The starting design was a 67-residue minibinder set against a PPOX class F420-dependent oxidoreductase from Gammaproteobacteria.

Target sequence: MTDPMAQSDLDSDPAHPPEFASAECINLVTRRRNGAEVATPVWFVPWNDKVCLRTATRFGKVKRLRNDPLVRYAACDWDGKVSGPWLEGRAELILATDARATAIDRLLDARYGERRAEMNRLMQAEGMEPIFIAITADAP

Starting binder sequence: MKVLEVKAKDGDKEYILRFKVPDETYEESKKTMDKVGKKYGGDMNDIIEVLWNQLPGIELLEEILLN

Predicted starting complex, target first:
């Protein structure tokens, strides 16, 4: 068992294949108004039967999700190389002031450690406004 | 530290993005910037996110509007 908490959470979630338990990232596909798909790898955590992540309000995936909340996502490595099946779902944007954001943020810190701490410092230094995303998987 | 420039767009607005990169990774950073720019169709807000994640030590210095 490589990570008991992450493995346990995802192994008990019938909506998510086992590749999610060991994956560095998900490759998150969001859509432009014209239907074009844009895949961006992101760090994630399971929380409340959802796949959750933090990003920045200025980034393209946030602009796209405000228009179209439907997503596809798959377990992938840091470079976005997919290692398992694609899922479909619906993304909800969660403001940084929401209590759910605090829970997701703590789980991300625990999962990614010092690499995330450096990212938090960079986000603050560059004035990036954080926003969170919770993805509910579509029923199989 | 050296500066690399990437041409990008946000809708119909065109920009030059100027990034500060470490001297020791300059050539690799240039290759990565070219690859990312092509992969994301020049989209400014995707390019910034992806380069920020893939290039340690990178800093966005400025976004210069061209039109």
């Amino acid at each position: 068992m490589t990570d008991p908490m992450a493995q346990s959470d995802l192994d008990s979630d019938p909506a998510h294949p086992p590749e999610f338990a060991s994956a560095e990232c998900i490759n998150l596909v969001t859509r432009r108004r014209n239907g074009a798909e844009v895949a961006t790898p992101v760090w994630f955590v399971p929380w409340n039967d959802k796949v959750c992540l933090r990003t920045a309000t200025r980034f393209g995936k946030v602009k796209r999700l405000r228009n179209d909340p439907l997503v596809r996502y798959a377990a992938c490595d840091w470079d976005g190389k997919v290692s398992g099946p694609w899922l479909e779902g619906r993304a909800e944007l969660i403001l940084a002031t929401d209590a759910r954001a605090t829970a997701i943020d703590r789980l991300l810190d625990a999962r990614y450690g010092e690499r995330r701490a450096e990212m938090n410092r960079l986000m603050q230094a560059e004035g990036m406004e954080p926003i969170f995303i919770a993805i509910t998987a579509d029923a199989p | 530290m050296k500066v690399l420039e990437v041409k990008a767009k946000d809708g119909d607005k065109e920009y030059i993005l100027r990034f500060k990169v470490p001297d020791e990774t300059y050539e690799e950073s240039k290759k990565t910037m070219d690859k990312v720019g092509k992969k994301y169709g020049g989209d400014m807000n995707d390019i910034i996110e992806v380069l920020w994640n893939q290039l340690p030590g990178i800093e966005l210095l400025e976004e210069i509007l061209l039109n």

All structures and binding outcomes described here were predicted computationally, not measured.

The binder's second helix supplied most of the contacts. Its Asp46 and Glu49, with Asp43 in the preceding loop, formed salt bridges to a basic patch made of the target's Arg32, Lys61 and Arg64. Farther along, binder Trp52 lay against a largely hydrophobic surface, and Asn53 met target Trp78 and Met119. Each mutant was built on the best design so far, called the template.

## Mutant 1: position 56

Swapping proline 56 to arginine was predicted to impair binding. Neither residue kept a contact with the target from this loop, although binder Tyr40 lost its packing against target Thr40. The proline may have helped by stiffening the loop.

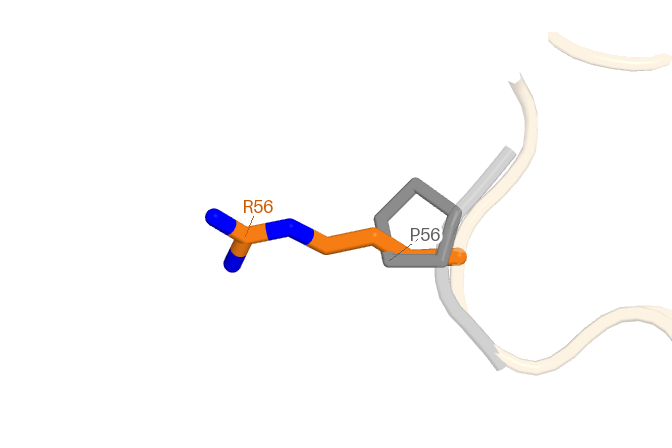
Proline 56 to arginine, with the old side chain gray and the new one orange; target residues, blue in close-ups, are too distant to appear here. These views use one predicted model apiece and draw its polar contacts as dashes; the text counts only contacts that most of the models share.

## Mutant 2: positions 49 and 52

Changing glutamate 49 to methionine and tryptophan 52 to histidine greatly reduced predicted binding. The binder could no longer be placed reliably. The swaps removed both the charge paired with target Lys61 and the large ring against target Phe59 and Leu122, so either could have been responsible.

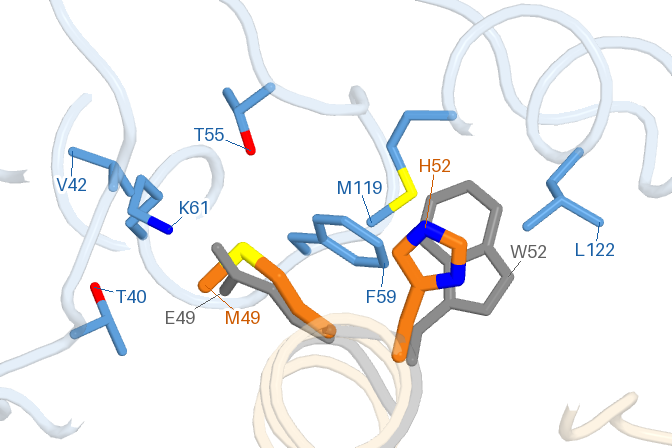
Glutamate 49 to methionine and tryptophan 52 to histidine, overlaid on the template's pose near target Phe59, Lys61 and Leu122.

## Mutant 3: positions 49 and 60

With glutamate 49 to arginine and leucine 60 to isoleucine, the design ranked far lower. No dependable binding arrangement emerged. Binder Leu60 had only grazed the target, whereas Glu49 had paired with target Lys61, making charge reversal a plausible cause, though this mutant did not isolate it.

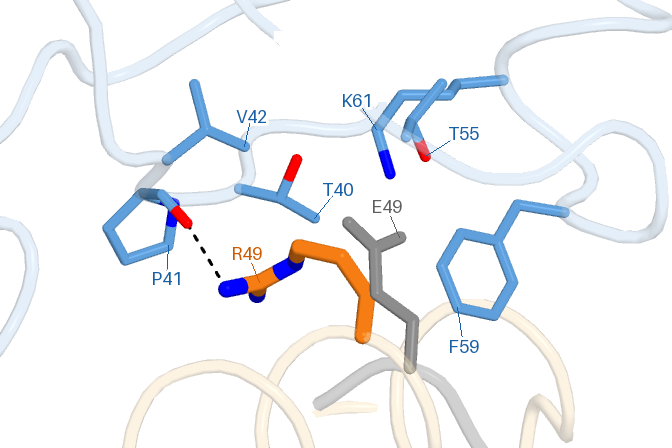
Glutamate 49 to arginine, beside target Thr55, Phe59 and Lys61.

## Mutant 4: position 52

The swap of tryptophan 52 to phenylalanine was predicted to improve binding, and this mutant became the template. Tryptophan had touched target Phe59, Leu122, Met123, Glu126 and Met128, while phenylalanine kept only Leu122 and Glu126. The smaller ring may have fitted more comfortably, but the contacts alone did not explain the gain.

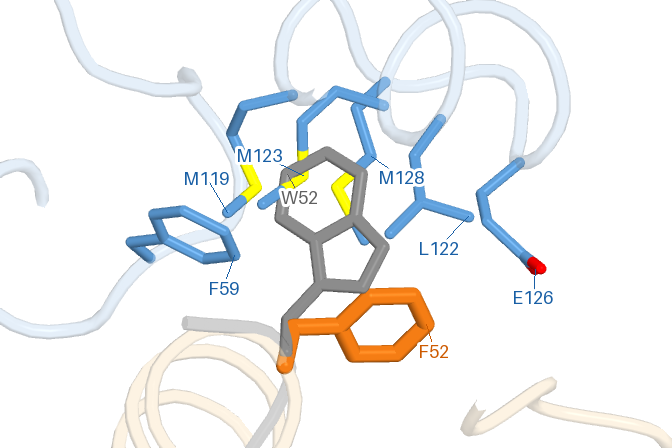
Tryptophan 52 to phenylalanine, among target Phe59, Leu122, Glu126 and Met128.

## Mutant 5: position 43

Turning aspartate 43 to serine was expected to hurt badly. The salt bridge to target Arg32 dwindled to a glancing contact, as suits a short, neutral side chain. New hydrogen bonds from binder Asn45 to target Arg58 apparently could not compensate.

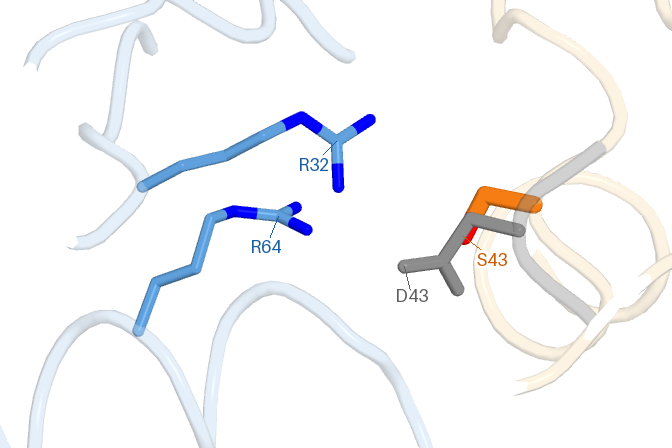
Aspartate 43 to serine, with target Arg32 and Arg64.

## Mutant 6: position 46

Predicted binding fell sharply on changing aspartate 46 to phenylalanine. The aspartate had bridged target Arg32 and Arg64, and the mutant's position on the target was uncertain. A bulky, uncharged ring was probably a poor substitute for a carboxylate between these arginines.

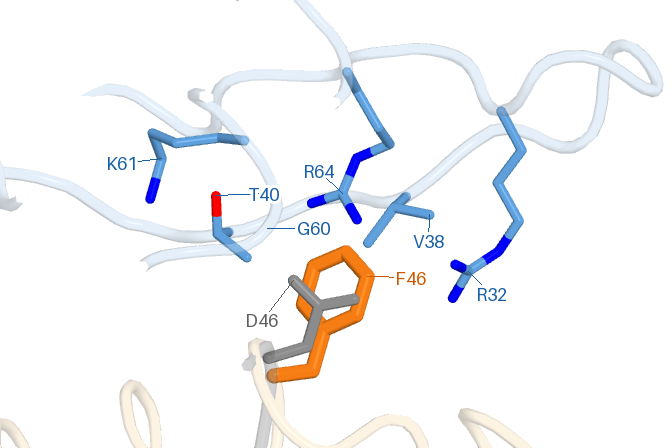
Aspartate 46 to phenylalanine, overlaid on the template's pose near target Arg32, Lys61 and Arg64.

## Mutant 7: positions 39 and 44

A mutant combining lysine 39 to arginine with methionine 44 to lysine ranked higher, and both swaps were carried forward. Arg39 only brushed target Asp79, and Lys44 sat near the like charge of target Arg58, so neither offered an obvious explanation. The benefit may have been indirect: binder Asn45 gained a hydrogen bond to target Arg58, Phe52 reached target Met119, and Gln54 replaced Asn53 against target Trp78.

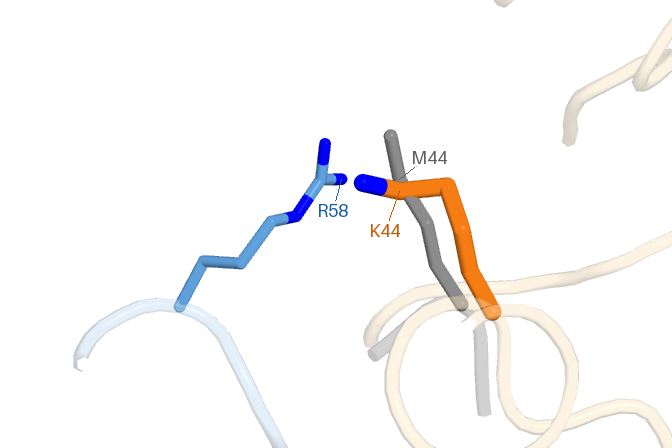
Methionine 44 to lysine, next to target Arg58.

## Mutant 8: positions 49 and 60

Repeated on the new template, glutamate 49 to arginine with leucine 60 to isoleucine was predicted to impair binding severely. Glu49 had still been paired with target Lys61, and Leu60 had come to rest against target Glu126. Once again, the mutant could not be positioned with any certainty.

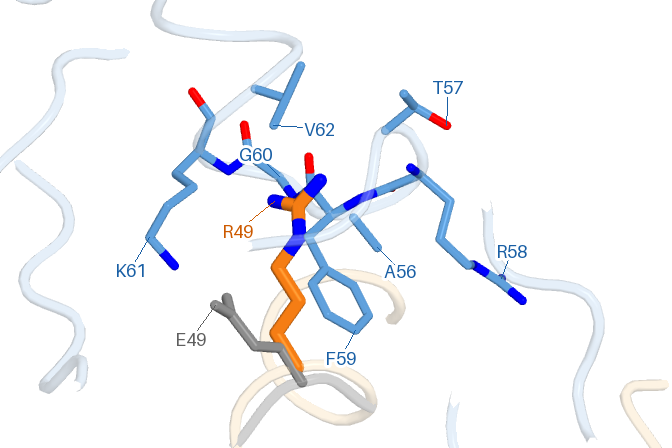
Glutamate 49 to arginine, overlaid on the template's pose near target Arg58, Phe59 and Lys61.

## Mutant 9: position 60

Shortening leucine 60 to valine reduced predicted binding. Both side chains leaned on target Glu126 from the binder's third strand, so the contacts left the preference for leucine unexplained.

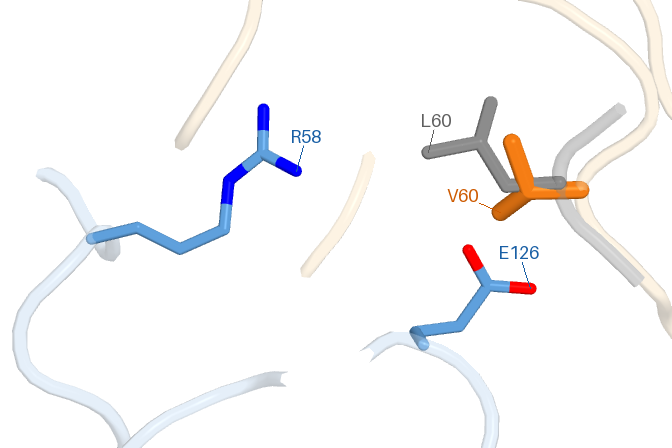
Leucine 60 to valine, with target Arg58 and Glu126.

## Mutant 10: position 45

The asparagine 45 to tryptophan mutant ranked far below the template. Tryptophan still lay against target Arg58 and Phe59, but the hydrogen bond to Arg58 disappeared, as did the salt bridge from binder Glu63 to that arginine. The large ring probably disrupted a polar network that the small amide had supported.

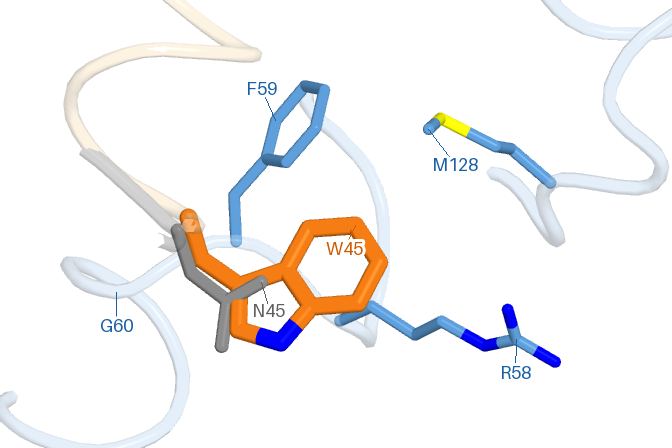
Asparagine 45 to tryptophan, beside target Arg58 and Phe59.

## Mutant 11: position 49

On its own, glutamate 49 to arginine was expected to hurt greatly. With a positive side chain replacing the partner of target Lys61, no reliable complex was found. This swap was therefore sufficient without any change at position 60, most likely because it turned attraction into repulsion.

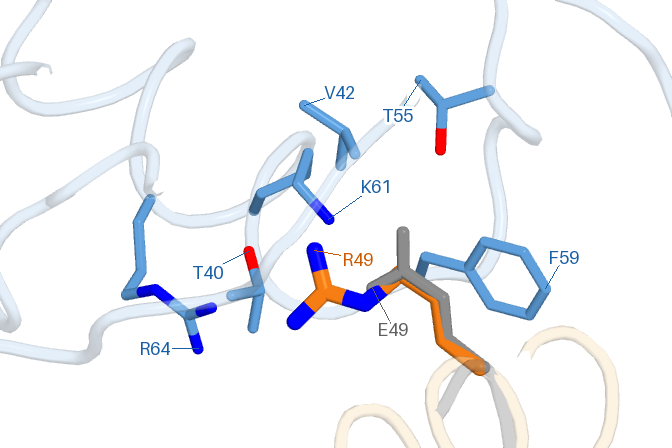
Glutamate 49 to arginine, overlaid on the template's pose near target Phe59, Lys61 and Arg64.

## Mutant 12: positions 46 and 49

Together, aspartate 46 to asparagine and glutamate 49 to aspartate strongly reduced predicted binding. The binder's placement again became uncertain. One swap neutralized the partner of target Arg64, and the other shortened the partner of target Lys61. Charge, reach or both may have mattered, despite the chemical similarity of the replacements.

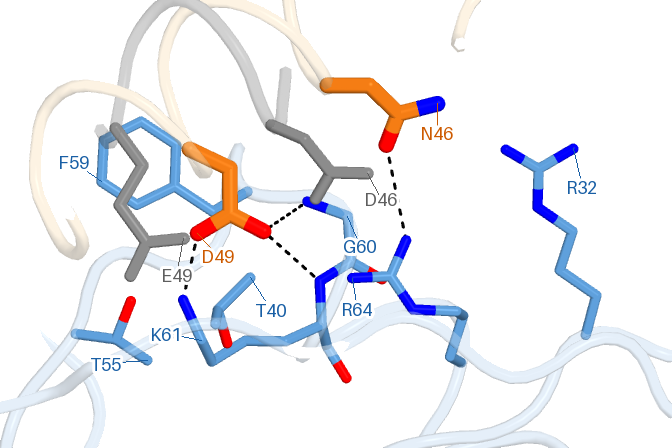
Aspartate 46 to asparagine and glutamate 49 to aspartate, with target Arg32, Lys61 and Arg64.

## Mutant 13: position 53

Changing asparagine 53 to leucine improved predicted binding and gave the next template. Asparagine had only skimmed target Pro41 and Met119. Leucine nestled against both and against target Trp43, while its backbone hydrogen-bonded to target Arg115, suggesting that this hydrophobic patch had been underfilled. Binder Ile48, Val50 and Gln54 also gained contacts with target Phe59, Thr40 and Trp78, respectively.

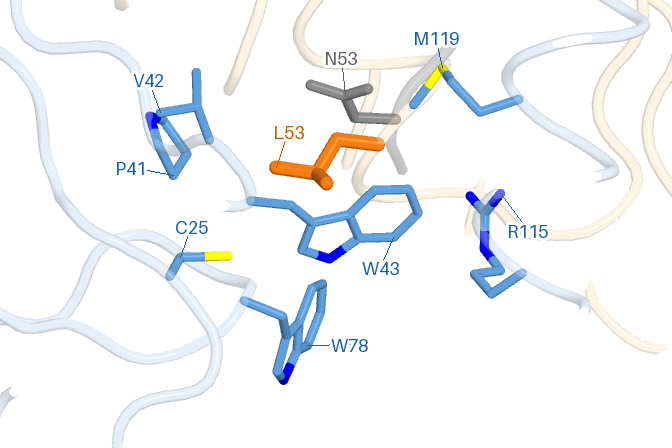
Asparagine 53 to leucine, among target Pro41, Trp43, Arg115 and Met119.

## Mutant 14: position 10

Predicted binding was essentially unchanged by aspartate 10 to glutamate, and the template was kept. Asp10 had no lasting target contact in this template, whereas the longer glutamate formed a salt bridge with target Lys63. That peripheral pair may have been worth little, or been offset by the lost hydrogen bond from binder Gln54 to the backbone of target Trp78.

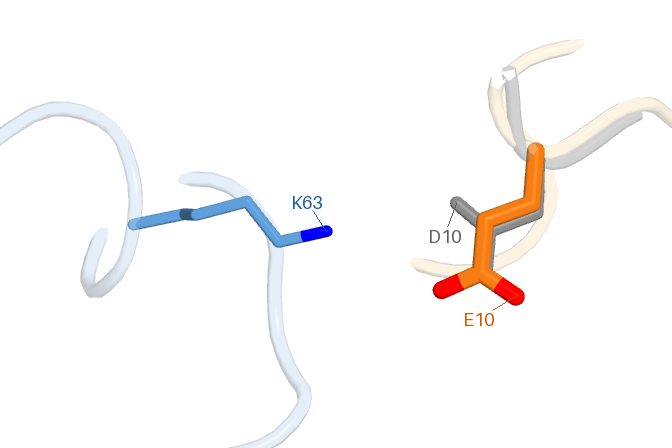
Aspartate 10 to glutamate, with target Lys63.

## Mutant 15: position 53

Trimming leucine 53 to valine was predicted to impair binding markedly. Valine made only faint contact with target Cys25, Pro41 and Trp43, and lost the interactions with target Met119 and Arg115. Hydrophobicity seemed insufficient without leucine's length.

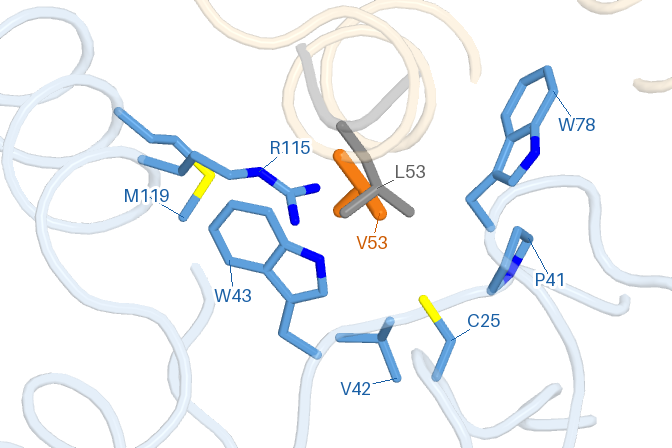
Leucine 53 to valine, near target Cys25, Pro41, Trp43 and Met119.

## Mutant 16: positions 35 and 53

The pairing of lysine 35 to isoleucine and leucine 53 to alanine ranked much lower. Position 35 lost its salt bridge to target Asp79, and alanine scarcely reached target Trp43, Arg115 and Met119. Binder Asp43 and Phe52 also lost contacts. An emptied hydrophobic patch would fit the valine result, although the two swaps were not separated here.

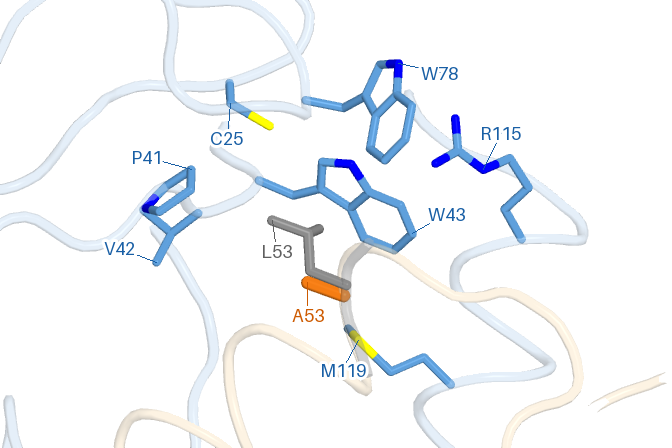
Leucine 53 to alanine, near target Trp43, Arg115 and Met119.

## Mutant 17: position 35

Switching lysine 35 to glutamate left predicted binding about the same, and the swap was not retained. The salt bridge to target Asp79 vanished, along with binder Gln54's hydrogen bond to that residue. Both appeared dispensable, pointing to alanine 53 as the likelier cause of the previous mutant's decline.

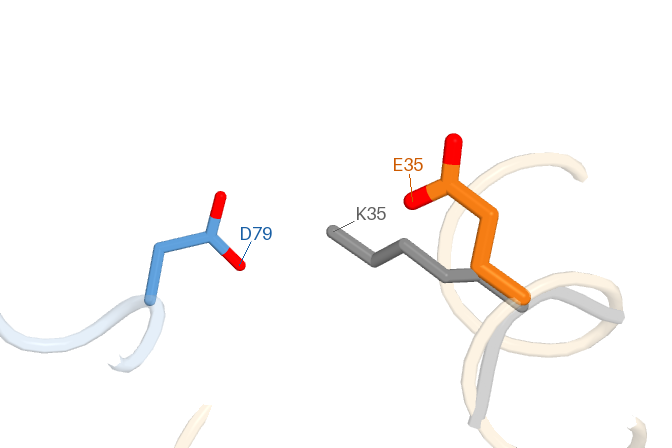
Lysine 35 to glutamate, with target Asp79.

## What the predictions favored

The best design was mutant 13, which ranked far above the start and had a confidently predicted interface. It carried lysine 39 to arginine, methionine 44 to lysine, tryptophan 52 to phenylalanine and asparagine 53 to leucine.

Final binder sequence: MKVLEVKAKDGDKEYILRFKVPDETYEESKKTMDKVGKRYGGDKNDIIEVLFLQLPGIELLEEILLN

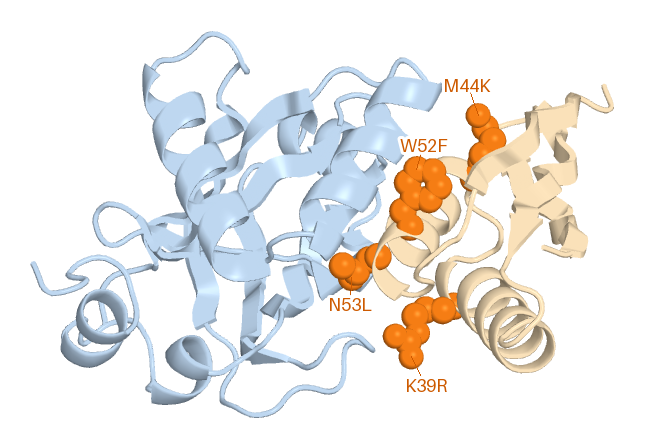
The whole final complex, with the target pale blue, the binder pale orange and side chains that differ from the start as orange spheres.

The predictions favored acidic binder residues facing the target's basic patch: Asp43 for Arg32, Asp46 for Arg64 and Glu49 for Lys61. Beside them, the small polar Asn45 suited target Arg58. The hydrophobic part of the interface called for well-sized side chains, with phenylalanine preferred to tryptophan at binder position 52 and leucine at 53 reaching target Pro41, Trp43 and Met119. Pro56 and Leu60 in the binder were also worth keeping, whereas salt bridges from positions 10 and 35 made little predicted difference. The changes to avoid were neutralizing or reversing the central acidic charges, placing a bulky ring at 45 or 46, and shortening the leucine at 53.